The target in these notes was UPF0250 protein ENI98_02505, from a gammaproteobacterium, and the binder was a nanobody, a single antibody domain that usually meets its target through three loops, CDR1, CDR2 and CDR3. Residues in both chains are numbered sequentially from the first one shown.

Target sequence: MSTENTLFEFPCEFPLKVMGRHAGEFENHVRQIVARHVDEAEILESKSRPSNNGNFLSVTVIIQAQSKQQLDRIYLDLNASNAVLMTL

Starting binder sequence: QVQLQESGGGLVQAGGSLRLSCAASGRTSSDFAMGWFRQAPGKEREFVTAILSDDDPLNYADSVKGRFTISRDNAKNTAYLQMNSLKPEDTAVYYCAGKDLSSSNNPGGFDYWGQGTQVTVSS

Folding the sequences together gives this model.
Amino acid sequence: MSTENTLFEFPCEFPLKVMGRHAGEFENHVRQIVARHVDEAEILESKSRPSNNGNFLSVTVIIQAQSKQQLDRIYLDLNASNAVLMTL
Amino acid sequence: QVQLQESGGGLVQAGGSLRLSCAASGRTSSDFAMGWFRQAPGKEREFVTAILSDDDPLNYADSVKGRFTISRDNAKNTAYLQMNSLKPEDTAVYYCAGKDLSSSNNPGGFDYWGQGTQVTVSS
């Protein structure tokens, strides 16, 4: 969890890193969660990388974060998803 | 229940190397992620790195990229942190952490923690 109360000046570029099992829908699932809280123009980059043996998928969505509250809401929705195994 | 035991900490001069070990006992799950956090005096605990059961490092904190390498030996249920080119700002208590990905509902947190091992880097 990286929504610490002392470290960021907003707006800033923030990498949301999320891991789940490697399934074709996982990257889209993560992007849909992020899009609930971030305007499309402020989703700067989205990419994924499978683990060495292919069992897991790491998704990185870089956003222009506007506030700690926005980040907190994103992490709450990610934490509520059964498809998300870990956030970084 | 899983227990984590760190070892390998100590005093080292800047530019030196240390290798930390974290042995997991009681774990039987093939989906057990292991990681390292550190806490310097007066600072909040920070994530350093983690590794999946298929030997894939998840992420490294920007402050350690290129200098620290995580690995694991699944036969020994042990994770390792190789720390090279150590700097005084790496001085901290290093905590091993573990997460059973098959049973945890807390994607933002690790479920198991070691006692910590002190790393002190002198200038």
């Amino acid at each position: 969890m990286s929504t610490e109360n002392t470290l960021f000046e907003f707006p800033c570029e923030f990498p949301l890193k999320v891991m789940g099992r490697h399934a074709g829908e996982f990257e889209n699932h993560v992007r849909q969660i992020v899009a609930r809280h971030v305007d499309e123009a402020e989703i700067l980059e989205s990419k994924s990388r499978p683990s060495n043996n292919g069992n897991f998928l790491s998704v990185t969505v870089i956003i222009q974060a506007q506030s700690k509250q926005q980040l907190d809401r994103i992490y709450l929705d990610l934490n509520a998803s059964n498809a998300v195994l870990m956030t970084l | 229940q899983v227990q984590l035991q760190e070892s390998g900490g100590g005093l080292v001069q800047a530019g030196g190397s240390l290798r930390l070990s974290c042995a997991a006992s009681g774990r039987t799950s093939s989906d057990f992620a292991m990681g390292w956090f550190r806490q310097a005096p007066g600072k909040e605990r920070e994530f350093v790195t983690a590794i999946l059961s298929d030997d894939d490092p998840l992420n490294y904190a920007d402050s350690v990229k290129g200098r620290f390498t995580i690995s694991r030996d699944n036969a020994k249920n042990t994770a390792y942190l190789q720390m090279n080119s150590l700097k005084p700002e790496d001085t901290a208590v290093y905590y091993c952490a573990g997460k059973d990905l098959s049973s945890s509902n807390n994607p933002g947190g690790f479920d198991y923690w070691g006692q910590g091992t002190q790393v002190t880097v002198s200038s």

The starting design had no dependable modelled placement on the target, so nothing could be said about which of its residues touched what. It did have a CDR3 rich in glycine and serine, with a few larger side chains among them, and a run of aspartates in CDR2. Everything below, structures and outcomes alike, was computed, and only experiments could confirm it. Each trial altered one or two residues of the running best and was compared with it; a variant predicted to do better became the new running best, and any other was set aside.

Trial 1 made the substitution P107A, in the later part of the binder's CDR3. Predicted affinity after P107A stood about level with that of the running best, so the starting design was kept. The change swapped a rigid, ring-shaped residue for a small, flexible one. Neither version had a reliable pose, so the contacts could not say why the exchange was tolerated.

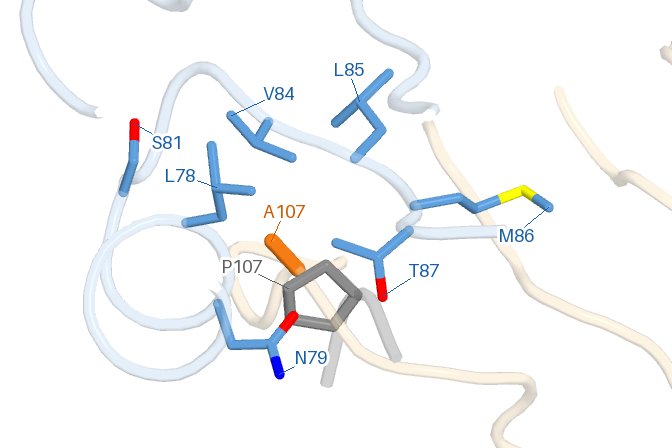
P107A in close-up, with the old side chain in gray, the new one in orange and the target's L78, N79, S81, V84, L85, M86 and T87 in blue. Dashes in these pictures mark polar contacts in a single prediction; the text counts only contacts that most of the models share.

Trial 2 turned to CDR2 with D56N. Once D56N was adopted, the binder was predicted to bind the target more loosely, and the starting design stayed in place. Asparagine is close to aspartate in size but carries no charge, so the substitution removed a negative charge and little else. Whether that charge had a partner on the target could not be read from poses this uncertain, and the result is best left unexplained.

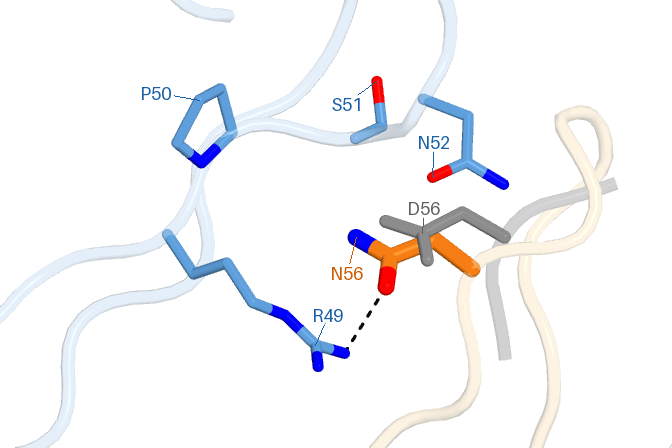
The D56N substitution, with R49, P50, S51 and N52 of the target.

Trial 3 made two substitutions in CDR2 together, L52Y and D54S. The pair was annotated as affinity-lowering, again a prediction, and was not carried forward. L52Y put a larger, partly polar aromatic ring in place of a greasy side chain, while D54S exchanged a charged group for a small neutral one. Either could have done the harm, or both; the trial did not separate them, and there was no trustworthy pose to help.

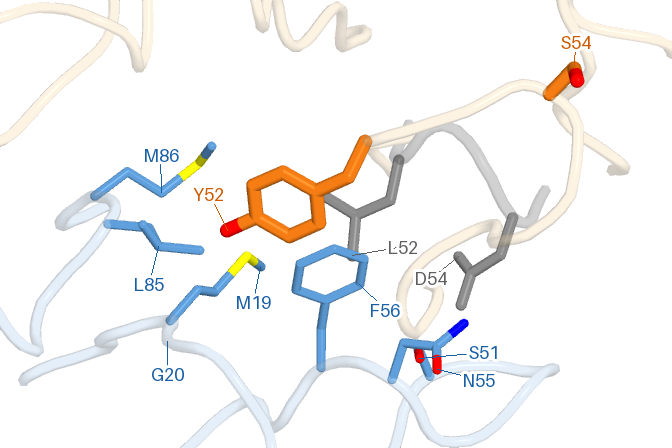
L52Y and D54S, with the target's M19, G20, S51, N55, F56, L85 and M86.

Trial 4 made the substitution F110Q, near the end of CDR3. Following F110Q, the target was predicted to be bound worse than by the running best, which remained the starting design. The substitution traded an aromatic, water-avoiding side chain for a polar one. That would be costly if F110 were buried against the target, but the models did not place it firmly enough to tell.

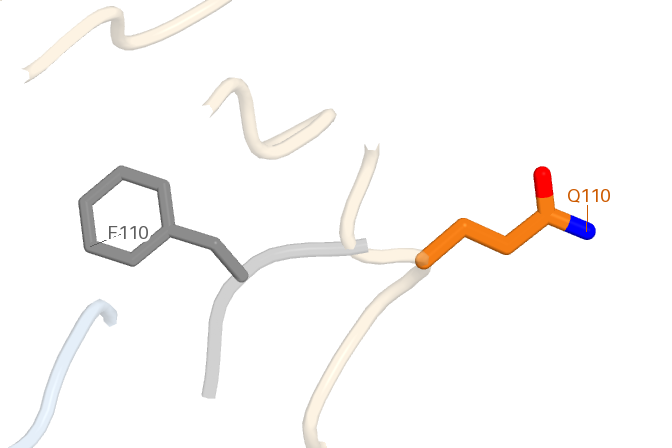
F110Q, with the old binder laid onto the new pose; no target residue lies close enough to be drawn.

Trial 5 moved to CDR1 with A33V. In the predictions, A33V seemed to help binding, and the variant became the running best. The model now had a dependable pose, in which V33 rested against M86 of the target. Alanine at this position had no readable contacts to compare, but valine offers more nonpolar surface, which probably suits a neighbor like methionine.

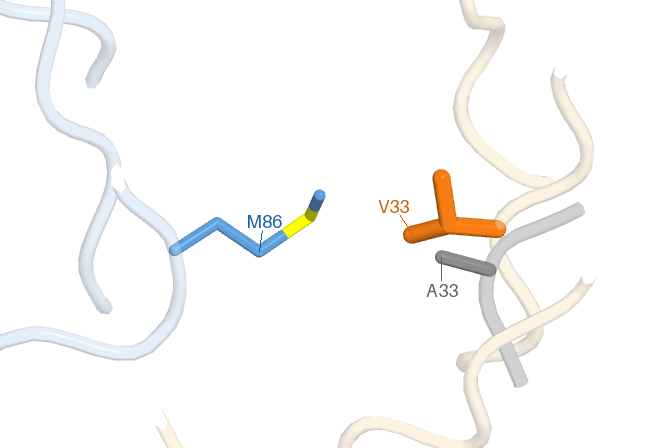
A33V, with M86 of the target.

Trial 6, built on the A33V design, combined D56Y in CDR2 with F110L in CDR3. The modelled interaction made by this double variant lost a great deal of strength against the running best, so both substitutions were dropped. In the running best, D56 formed a salt bridge with the target's R49, and its side chain also hydrogen-bonded to the backbone of N52 and lay against that residue. F110 packed against M86. The variant had no reliable pose, so its own contacts were unknown. Tyrosine cannot supply the negative charge that paired with R49, and leucine lacks the aromatic ring of phenylalanine, but the trial could not say which loss mattered more.

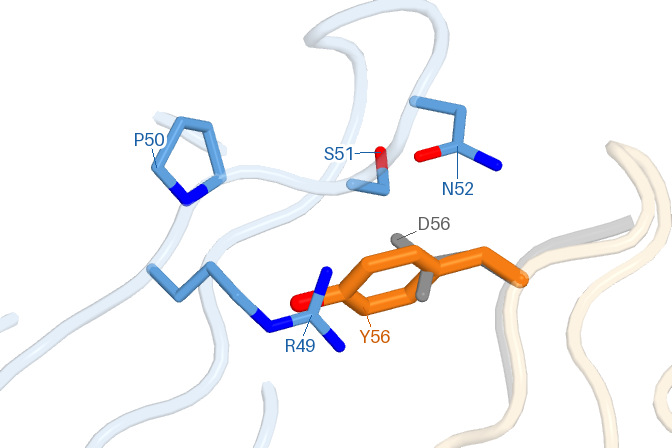
D56Y, with the variant laid onto the earlier design's pose, beside the target's R49, P50, S51 and N52.

Trial 7 made the substitution L101T, in the early part of CDR3. Predicted affinity after L101T stood far below that of the running best, and the A33V design was kept. L101 had nestled among three nonpolar residues of the target, M19, F56 and M86. Threonine is smaller and carries a hydroxyl group, so it was probably a poor substitute in such greasy company. Its actual contacts could not be read, because the variant's pose was not dependable.

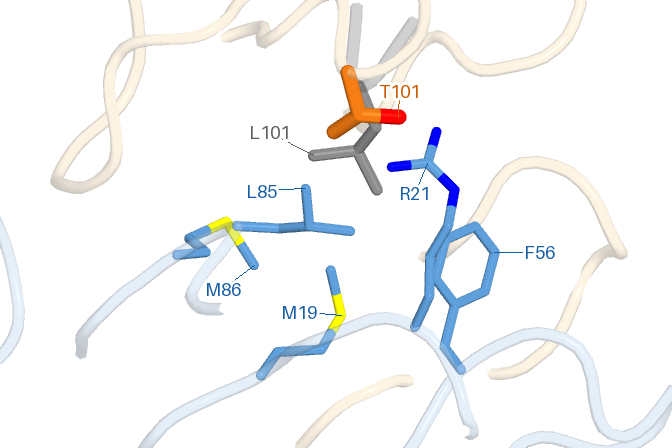
L101T, with M19, R21, F56, L85 and M86 of the target.

Trial 8 returned to the end of CDR3 with F110N. Once F110N was adopted, the binder was predicted to bind the target much more loosely, and the substitution was rejected. The phenylalanine had been lying against M86. Asparagine is polar and smaller, and likely made a poorer partner for that nonpolar side chain, although no firm pose showed where it went.

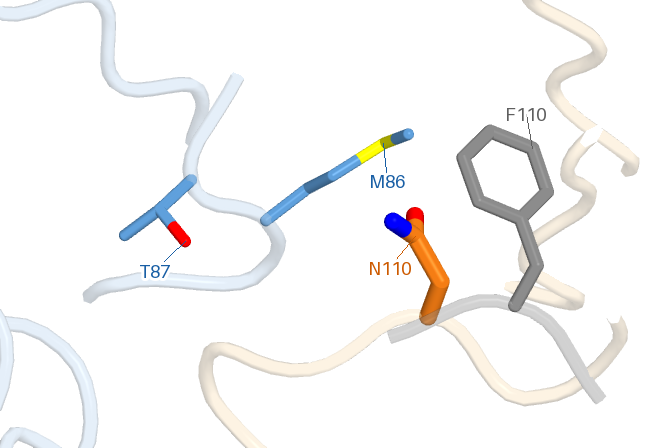
F110N, with the target's M86 and T87.

Trial 9 tested L101P, at a position already met in trial 7. The variant was annotated as affinity-lowering in the predictions, and the running best did not change. This time the pose could be read. The leucine's contacts with M19, F56 and M86 were gone, and the proline touched L85 instead. Proline is nonpolar too, so greasiness alone was not enough; the likelier problem is that this more compact side chain covered less of the target's surface.

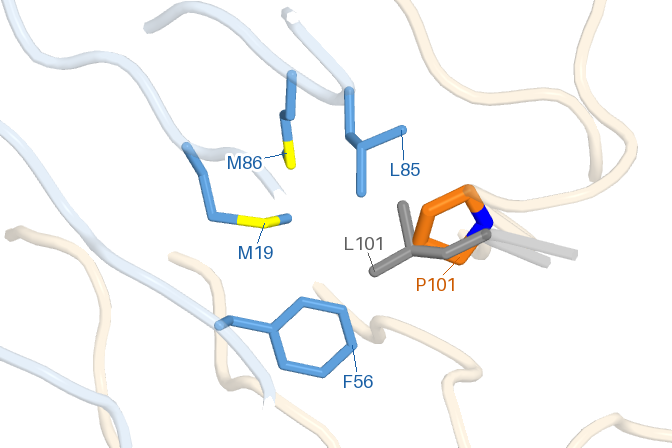
L101P, with M19, F56, L85 and M86 of the target.

Trial 10 paired K99I with P107F, both in CDR3. Following these two substitutions, the target was predicted to be bound worse than by the running best, so neither was kept. Beforehand, K99 had lain along M86, and P107 had made only slight contact with N79, V84, L85 and M86. Both replacements were nonpolar and might have been expected to suit this neighborhood, yet the variant had no reliable pose. The contacts therefore do not explain the result, and the blame cannot be divided between the two.

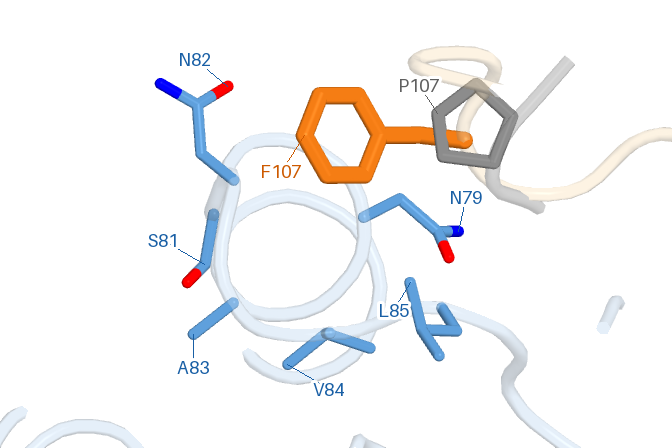
P107F, with the target's N79, S81, N82, A83, V84 and L85.

Trial 11 made the substitution N59W, at the far end of CDR2, still on the A33V design. In the predictions, N59W seemed to help binding by a large margin, and it joined A33V in the running best. N59 had touched only K17. W59 spread across K17, V18, M19, M86, T87 and L88 and formed a hydrogen bond with S58. Nearby, L58 shifted from L88 to M86, and P107 now packed against M86 as well. Some contacts were given up: D31 left F56, and the backbone of P57 no longer hydrogen-bonded to R49. The broad aromatic surface of tryptophan probably more than made up for them.

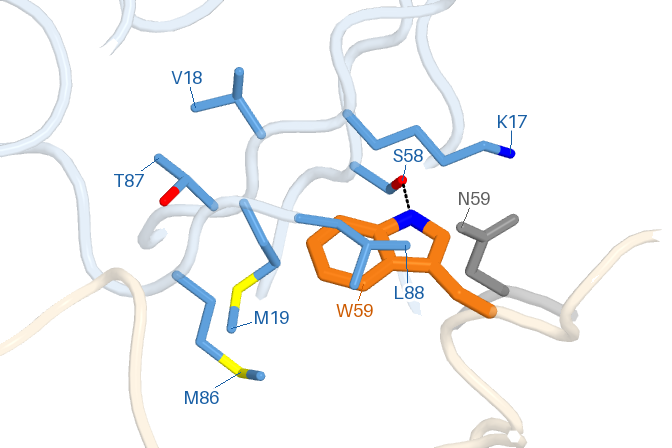
N59W, with K17, V18, M19, S58, M86, T87 and L88 of the target.

Trial 12 combined L52I in CDR2 with G108L in CDR3. The modelled interaction made by this variant lost strength against the running best, and both substitutions were set aside. The isoleucine still packed against F56, just as the leucine had. L108 gained a contact with Y75, where G108 had only brushed N79 and T87. The side chain of D54, however, lost its hydrogen bonds to the backbones of N52 and N53. That loss may have contributed, but the pair leaves open which substitution was responsible.

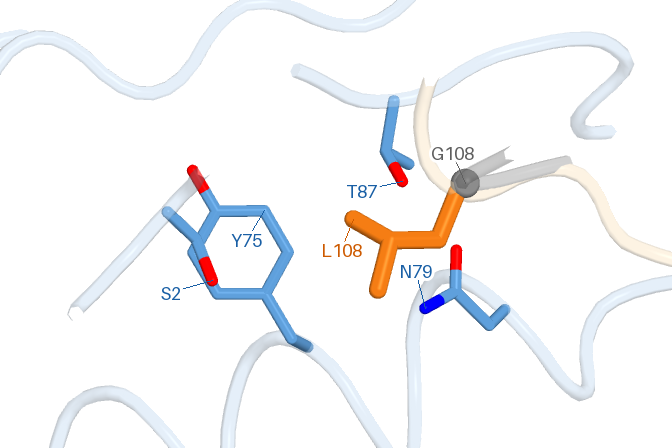
G108L, with the target's S2, Y75, N79 and T87.

Trial 13 combined D56T in CDR2 with S102N in CDR3. Predicted affinity after the pair stood above that of the running best, so both joined A33V and N59W. D56T gave up the salt bridge with R49. T56 instead packed against S51 and hydrogen-bonded to N52, through both that residue's side chain and its backbone. S102 had made no steady contact with the target, whereas N102 hydrogen-bonded to R21. D31 also packed against F56 again, and D54 lay against N52. The new polar contacts may have outweighed the lost salt bridge, but the substitutions came together and cannot be credited separately.

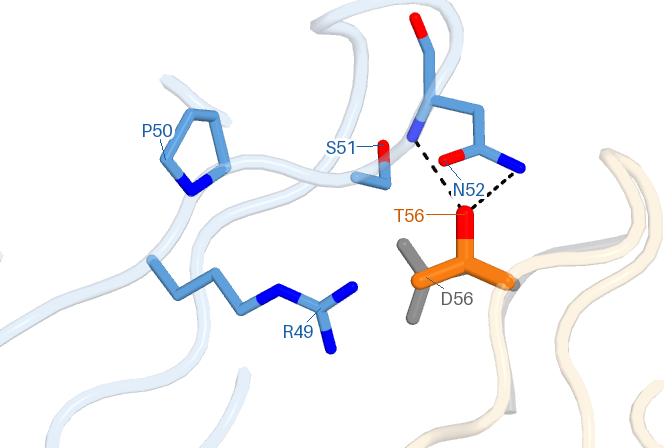
D56T, with R49, P50, S51 and N52 of the target.

Trial 14 tested W59S against this four-substitution design. Once W59S was adopted, the binder was predicted to bind the target more loosely, and the tryptophan stayed. S59 kept a hydrogen bond to K17 but lost the broad packing on K17, V18, M19, M86, T87 and L88. L52 gained contact with M19 and L58 with L88, which evidently was not enough in the model. A single small polar side chain probably could not replace so much aromatic surface.

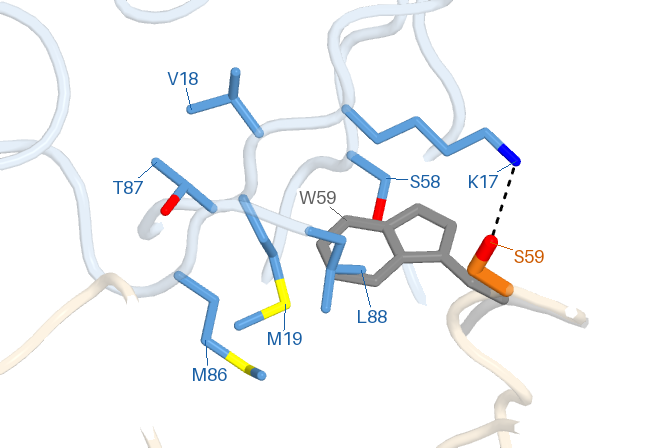
W59S, with the target's K17, V18, M19, S58, M86, T87 and L88.

Trial 15 made the substitution G109V, late in CDR3. The variant was annotated as affinity-preserving, meaning that its predicted binding was about the same, and the running best was left unchanged. G109 had only grazed M1 of the target, and V109 made no steady contact at all. With so little at stake on either side, a neutral result is unsurprising.

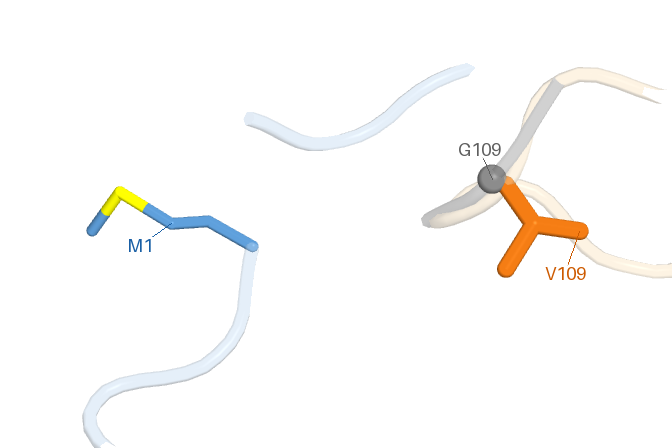
G109V, with M1 of the target.

Trial 16 came back to position 59 with W59F. Following W59F, the target was predicted to be bound worse than by the running best, and W59 was retained. F59 packed against K17, S58 and L88 but no longer reached V18, M19, M86 or T87. Phenylalanine is aromatic too, so the smaller size of its ring system is the likelier reason. The variant also moved K65 out of the neighborhood of the like-charged K17, a relief that did not rescue it.

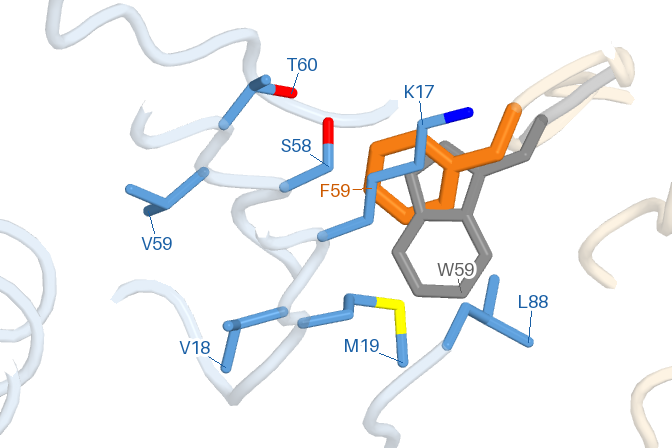
W59F, with K17, V18, M19, S58, V59, T60 and L88 of the target.

The overall best was therefore the design from trial 13, carrying A33V, D56T, N59W and S102N, and its predicted binding was far better than that of the starting design.

Final binder sequence: QVQLQESGGGLVQAGGSLRLSCAASGRTSSDFVMGWFRQAPGKEREFVTAILSDDTPLWYADSVKGRFTISRDNAKNTAYLQMNSLKPEDTAVYYCAGKDLNSSNNPGGFDYWGQGTQVTVSS

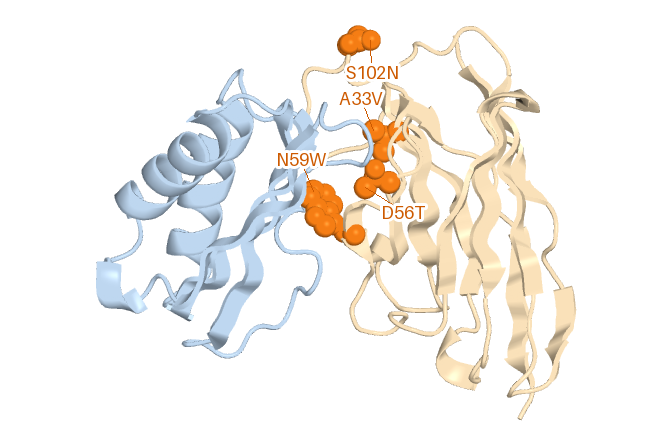
The whole final complex, with the target in pale blue, the binder in pale orange and the side chains that differ from the start as orange spheres.

What did this target want from a binder? The predictions favored nonpolar side chains gathered around M86, with M19, F56 and L88 close by. The broadest contact came from position 59, where tryptophan was preferred to asparagine, serine and phenylalanine; the advice there is a large aromatic, not merely any aromatic. Position 101 called for leucine, since threonine and proline both did worse. Position 110 favored phenylalanine over glutamine and asparagine, while leucine was tried only alongside D56Y and remains unsettled. At position 33, valine was preferred to alanine.

Around this greasy center, polar groups worked at the edges. In the final model, D31 formed a salt bridge with R21, D54 hydrogen-bonded with S51, N52 and N53, T56 with N52, and N102 with R21. The case for T56 and N102 rests on their joint trial, and D54 was altered only together with L52, so these are reasonable choices, not proven requirements. Position 107 accepted alanine in the starting design, and position 109 accepted valine in the final one, so neither exchange looked critical.

The predictions advise against putting small or polar residues where L101, F110 and W59 meet the target's nonpolar surface. They also caution against counting a new contact as a gain in itself: P101, L108 and S59 each found one, and each belonged to a variant that was predicted to bind worse.